# Side-chain substitutions in a minibinder for a Pleurocapsales response regulator

The target is a response regulator from Pleurocapsales, a protein with a CheY-like receiver domain and a helix-turn-helix DNA-binding domain. The sequence used here may cover just one domain.

Target sequence: MLNKLFSPRNFNPKPLTILIVEPNPCRKAFLGRAIELRRPQHKILAVDELEQVFSLMYGEVALDLIFFDIETEKDTNNLKIIKAISPNTALVHWSNYKHPEVVELLNELGVKTFCMKDSKPKTIIQAIDTVEKNPNILYVDERLNNCLPLLNA

Starting binder, a 68-residue minibinder: SSSSSSSEEKRKFAKLMTKDFNKFMDSIAEKYDSSSSPKKKKELKKEAKEALKQFKKLIDIYNGDEDD

Predicted structure:
Amino acid sequence: MLNKLFSPRNFNPKPLTILIVEPNPCRKAFLGRAIELRRPQHKILAVDELEQVFSLMYGEVALDLIFFDIETEKDTNNLKIIKAISPNTALVHWSNYKHPEVVELLNELGVKTFCMKDSKPKTIIQAIDTVEKNPNILYVDERLNNCLPLLNA
Amino acid sequence: SSSSSSSEEKRKFAKLMTKDFNKFMDSIAEKYDSSSSPKKKKELKKEAKEALKQFKKLIDIYNGDEDD
């Protein structure tokens, strides 16, 4: 039987401007190319360090989503500034760093999405789609559930 | 592959990633050739080896992903 549900069921996520913060060129390329091929509507920007976000924001580039790794940061100050300047920009922690205390701190700072560096592209795309639909939904790679007991309570 | 965009997508990903990887490795080679510091050369050689290992791992992760 024909299912002609083009409009309501074939809804594509709206285009997002996504920033990848990653100093490792191979990991940066992996993430950027995976998104480019599976969601070509998104605009991908890449920098090596999180503080480079401020040059983009000063240039009035509207960022919808930032992938970052707290391990490349000295502290959480840049994250706090980003949330103050652009509270609607979603922060996605993309890291093999799994210490529960730091993950809890990131969640308190407004990070709702937690992926790992070796998450499959399908998982990364689902995370991005979730942020587009509702950025307040907690999305956690299953391997991090043991690190976030307070978030699951 | 004739049927699905998934196999074509994996080939396209590998092609793009290989291009990006080769550009990075050329950059490391240039820094290696221009450095007179044995410590820096050793660091660059280690960086190249780690980059190759990471490149192979990332290709495997992408190719092992299920089609949607």

The site is a largely helical stretch of the target from N24 to R38, together with the segment from D118 to K122. It mixes nonpolar side chains, such as F30 and L37, with charged ones. The binder faces it with two helices and a C-terminal loop.

All structures and changes in binding described here come from computation, and none has been measured. Each mutant adds one substitution to the running best, initially the starting design, and is compared with it.

## K57Y

What happens when tyrosine replaces lysine 57 in the binder's second helix?

Prediction: K57Y is expected to help. The lysine has no stable contact with the target, whereas the tyrosine packs against target D118 and hydrogen-bonds to it. A stiffer side chain with a hydroxyl at its tip probably suits this carboxylate better than a mobile lysine does. K57Y is carried forward in the running best.

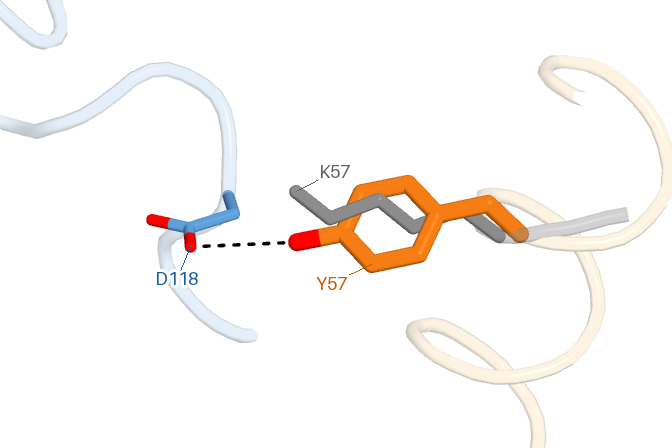
K57Y beside target D118, with the old side chain gray, the new one orange and target residues blue. Dashes in these pictures mark polar contacts in a single prediction; the text follows the consensus of the predictions, so the two can differ.

## F55D

How does the binder fare with aspartate at position 55, also in the second helix?

Prediction: F55D ranks far worse. F55 only grazes target C26, yet the mutant cannot be placed on the target with confidence. So small a contact hardly explains the loss. The phenylalanine may support the binder's own core, where a charge would be costly. F55 stays.

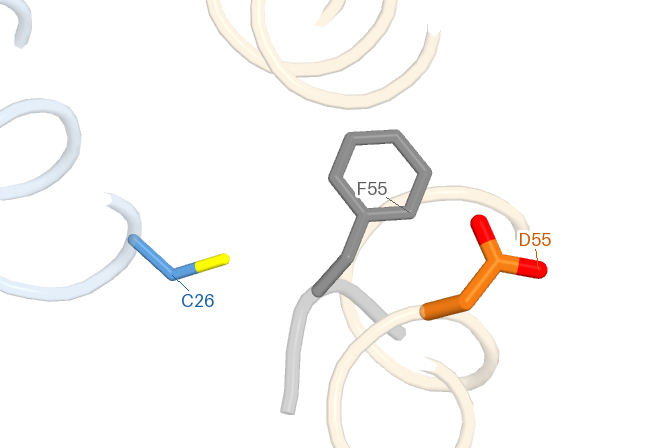
F55D overlaid on the earlier pose, near target C26.

## D65Y

What does tyrosine do in place of aspartate 65 in the binder's C-terminal loop?

Prediction: D65Y is expected to hurt badly. The aspartate forms a salt bridge with target R38, hydrogen-bonds to the backbone of K122 and lies against K120, P121 and K122. Tyrosine retains only the packing on K120 and P121. Elsewhere, binder Q54 loses a hydrogen bond to target N24, and Y57 loses its hold on D118. A small acid seems to anchor the loop in this basic patch, and D65 is retained.

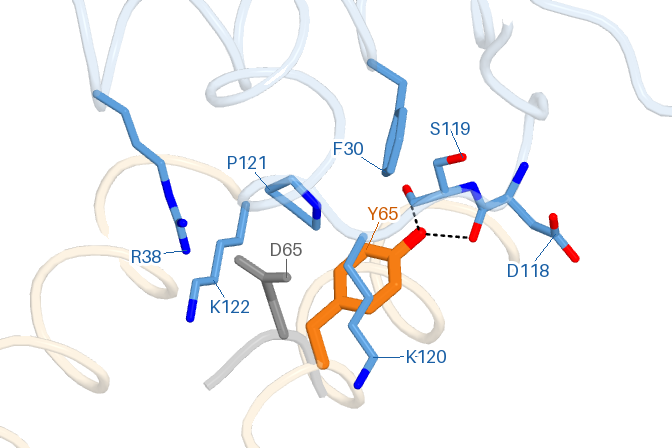
D65Y with target residues including R38, K120, P121 and K122.

## F13Y

What follows from adding a hydroxyl to phenylalanine 13 in the binder's first helix?

Prediction: With F13Y, predicted binding is greatly reduced. F13 nestles among target F30, R33, A34 and L37, while the mutant has no reliable bound arrangement. This mostly nonpolar spot may offer neither room nor a partner for the hydroxyl. The substitution is dropped.

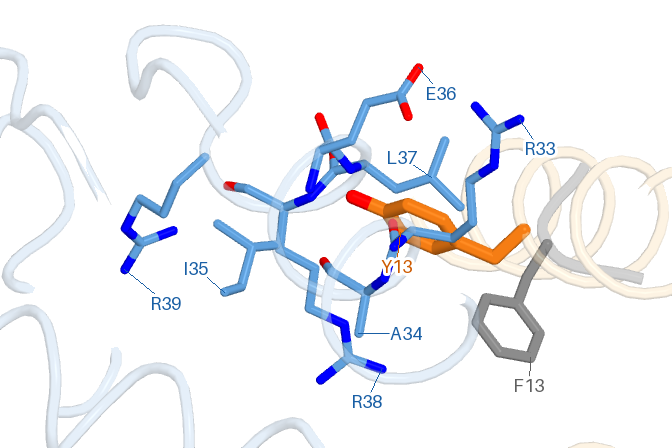
F13Y overlaid on the earlier pose, with target residues including R33, A34, L37 and R38.

## L58Y

What if leucine 58, in the binder's second helix, becomes tyrosine?

Prediction: L58Y leaves predicted binding essentially unchanged. Both side chains rest on target C26, R27 and F30. The site apparently accommodates the larger ring but offers it no new partner, so the running best keeps leucine.

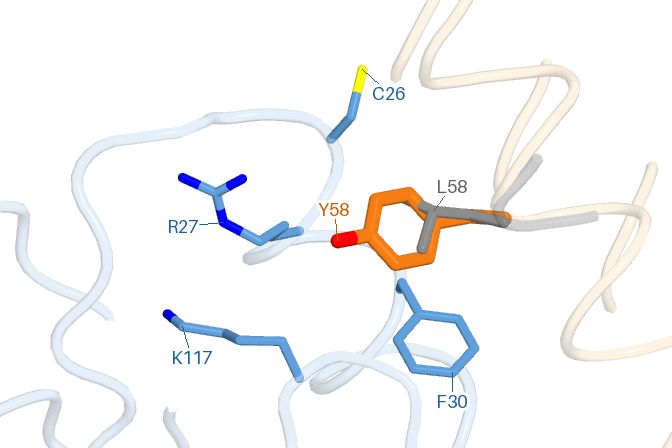
L58Y with target C26, R27, F30 and K117.

## L16A

How does alanine compare with leucine at position 16 of the binder's first helix?

Prediction: L16A ranks worse. Leucine spans target R33 and L37, but alanine reaches only R33. The missing nonpolar contact with L37 is the likely cost, and L16 remains.

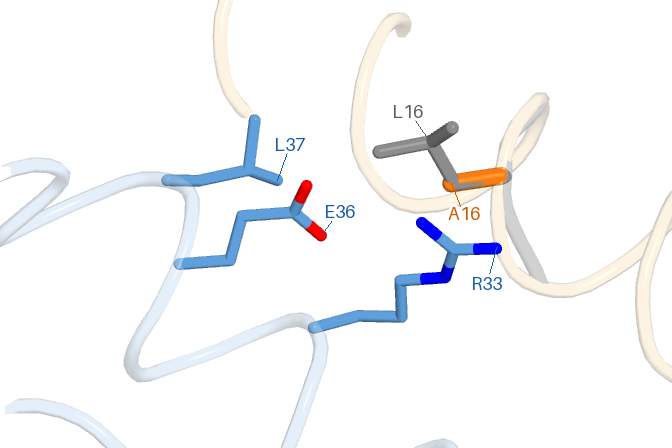
L16A with target R33, E36 and L37.

## D20T

What is the effect of threonine in place of aspartate 20 in the binder's first helix?

Prediction: D20T is expected to hurt severely. The aspartate sits against target A29 and forms a salt bridge with R33, and with threonine the modelled complex becomes uncertain. Threonine cannot supply the negative charge and is less suited to a helix than many residues, so either factor may contribute. D20 is kept.

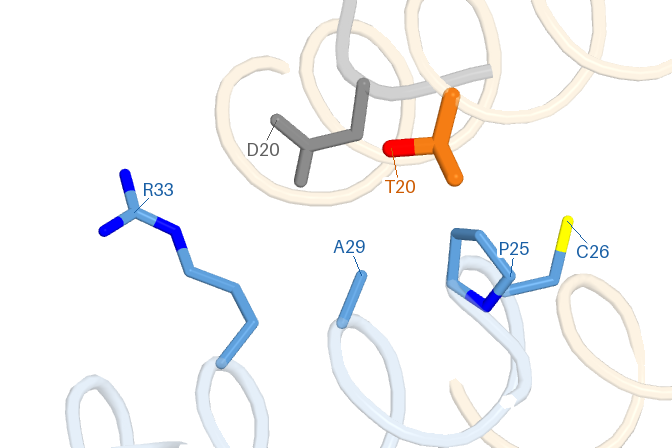
D20T with target P25, C26, A29 and R33.

## L16I

How does the binder respond when leucine 16 becomes its isomer, isoleucine?

Prediction: L16I ranks far worse. Like alanine, isoleucine keeps target R33 and loses L37, and here the hydrogen bond from binder Q54 to target N24 also disappears. Both mutants suggest that reaching L37 matters. Isoleucine's branch next to the backbone may also disturb the fit, which could explain its larger penalty. Leucine stays.

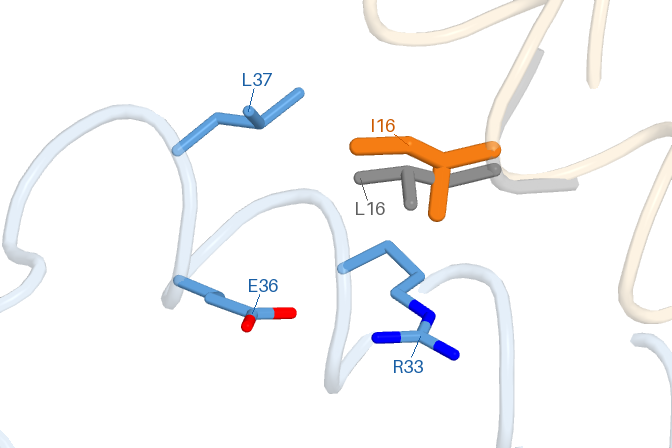
L16I with target R33, E36 and L37.

## E9Y

What comes of exchanging glutamate 9, early in the binder's first helix, for tyrosine?

Prediction: Predicted binding is sharply reduced by E9Y. The glutamate lies against target R38 and forms a salt bridge with it. Tyrosine packs on L37 and R38 but cannot pair charges. Hydrogen bonds from binder Q54, Y57 and Y62 to target N24, D118 and R38, respectively, also vanish. The added packing seems a poor trade for the salt bridge, and E9 is retained.

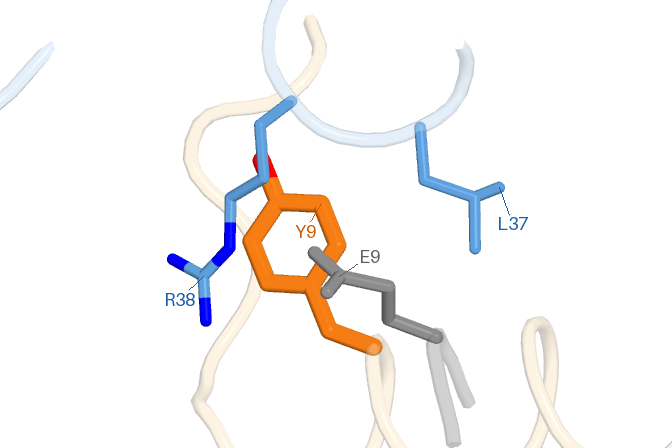
E9Y with target L37 and R38.

## K12P

What happens with proline instead of lysine 12 in the binder's first helix?

Prediction: K12P is expected to hurt greatly. The lysine leans on target L37, and the mutant yields no trustworthy placement. Proline lacks the backbone NH that a helix uses for hydrogen bonding, so it probably distorts the helix right beside F13. It is not adopted.

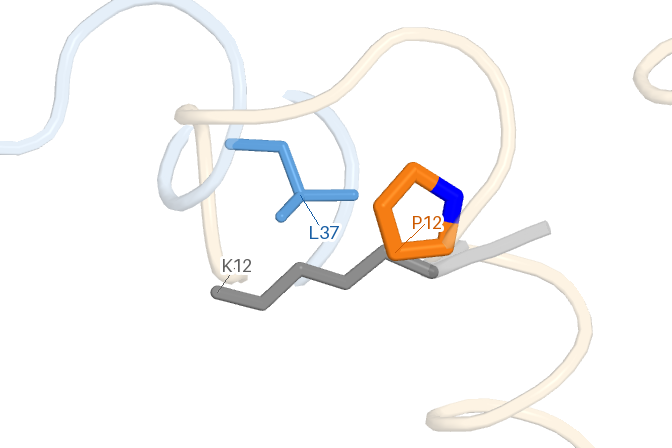
K12P overlaid on the earlier pose, beside target L37.

## F13D

How does aspartate fare at binder position 13?

Prediction: F13D ranks far worse. The phenylalanine's fit against target F30, R33, A34 and L37 gives way to an uncertain complex. Aspartate removes the ring and brings a charge to a largely nonpolar surface. Together with F13Y, this suggests that the spot favors a large side chain without polar groups. F13 stays.

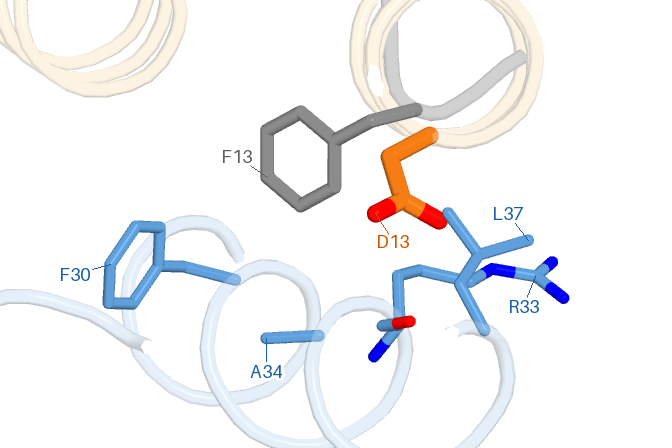
F13D overlaid on the earlier pose, with target F30, R33, A34 and L37.

## E9W

What does tryptophan do at binder position 9?

Prediction: E9W greatly reduces predicted binding. Glutamate pairs with target R38, whereas the tryptophan mutant has no dependable binding position. Both aromatic replacements remove the charge and add bulk, so these mutants cannot separate the two effects. The running best keeps E9.

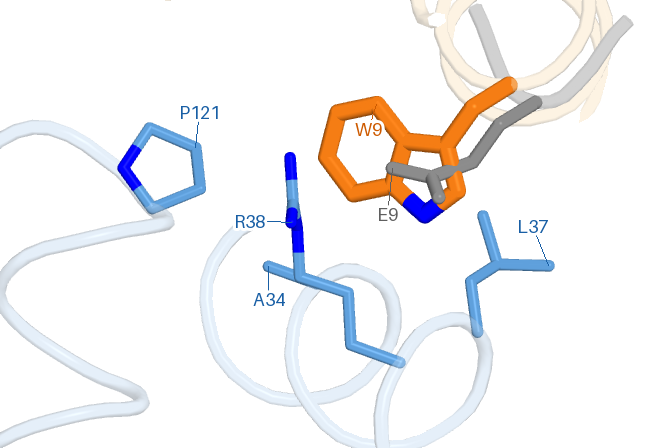
E9W with target A34, L37, R38 and P121.

## Y62M

What if tyrosine 62, late in the binder's second helix, becomes methionine?

Prediction: Y62M is expected to hurt considerably. The tyrosine packs against target F30, A34 and P121 and hydrogen-bonds to R38, linking both segments of the site. With methionine, which has neither ring nor hydroxyl, no convincing complex emerges. Y62 remains.

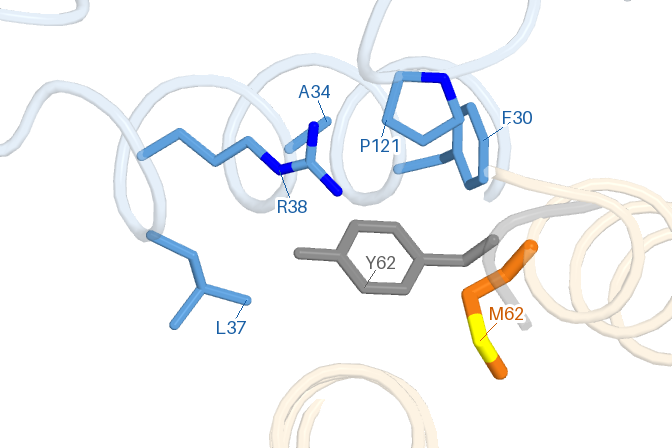
Y62M with target F30, A34, L37, R38 and P121.

## F55M

How does methionine compare with phenylalanine at binder position 55?

Prediction: F55M ranks about level with the running best. Either residue just brushes target C26. Set beside F55D, this suggests that the position needs a sizeable nonpolar side chain, perhaps for the binder's own packing, but not necessarily a ring. F55 is kept.

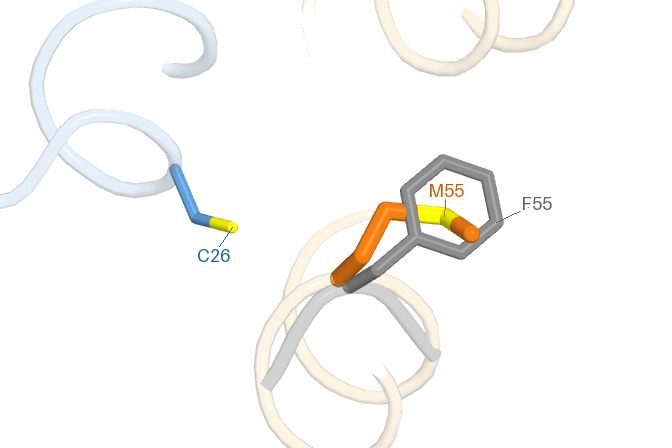
F55M near target C26.

## Y62L

What is the result of placing leucine at binder position 62?

Prediction: For Y62L, predicted binding is much reduced. Tyrosine engages target F30, A34, P121 and R38, while the leucine mutant, like the methionine one, cannot be positioned reliably. Nonpolar character alone appears insufficient, though whether the ring or the hydroxyl matters more is unresolved. Tyrosine stays.

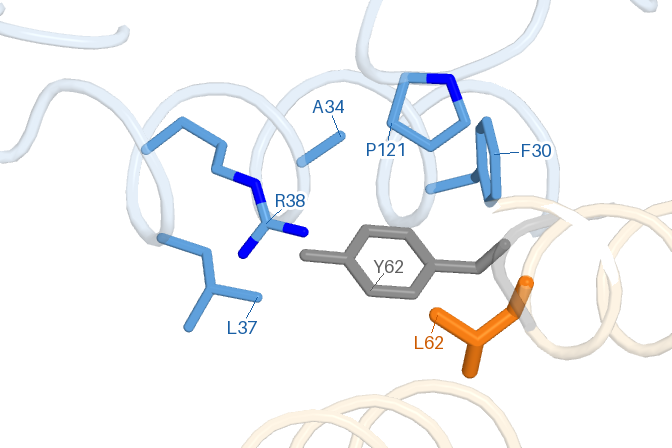
Y62L with target F30, A34, L37, R38 and P121.

## F24Y

What follows from adding a hydroxyl to phenylalanine 24 in the binder's first helix?

Prediction: With F24Y, predicted binding is improved. Phenylalanine touches only target P25, while tyrosine covers both P25 and C26. No hydrogen bond to the target appears, so the gain probably comes from broader packing. This end of the site seems to have room for a hydroxyl, unlike the surroundings of binder F13. F24Y is carried forward.

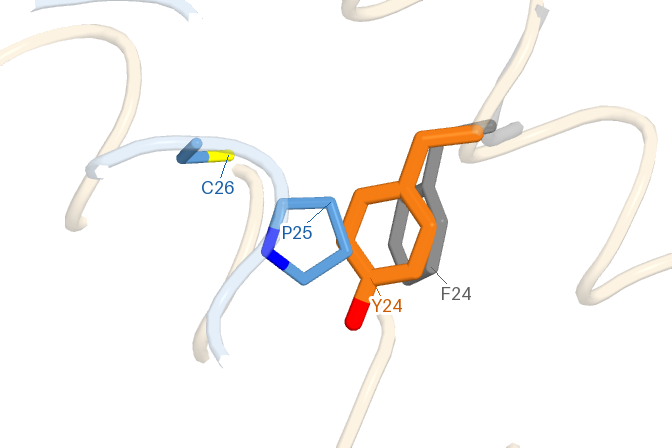
F24Y with target P25 and C26.

## The resulting design

The overall best combines K57Y and F24Y. It ranks far better than the starting design, and its interface is predicted with confidence.

Final binder: SSSSSSSEEKRKFAKLMTKDFNKYMDSIAEKYDSSSSPKKKKELKKEAKEALKQFKYLIDIYNGDEDD

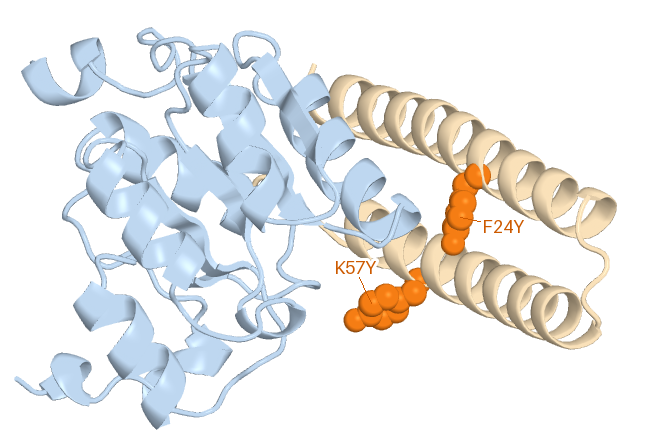
The whole final complex, with the target pale blue, the binder pale orange and the side chains that differ from the start as orange spheres.

## What this target wants from a binder

The predictions favor a nonpolar center over target F30, A34 and L37, with phenylalanine at binder position 13 and leucine at 16. They favor tyrosine at 62, where it joins that center to target P121 and R38. Tyrosines are also preferred at binder position 57, against target D118, and at 24, over target P25 and C26.

Around the center, the models favor acids facing the target's arginines: binder E9 and D65 with R38, and D20 with R33. There is some latitude at binder position 58, which accepts leucine or tyrosine, and at 55, which accepts phenylalanine or methionine.

The changes predicted to hurt, and so best avoided, are trading those acids for aromatic residues or threonine, adding polar groups at 13, shortening or rebranching L16, replacing Y62 with an aliphatic residue, putting aspartate at 55 and placing proline within the first helix.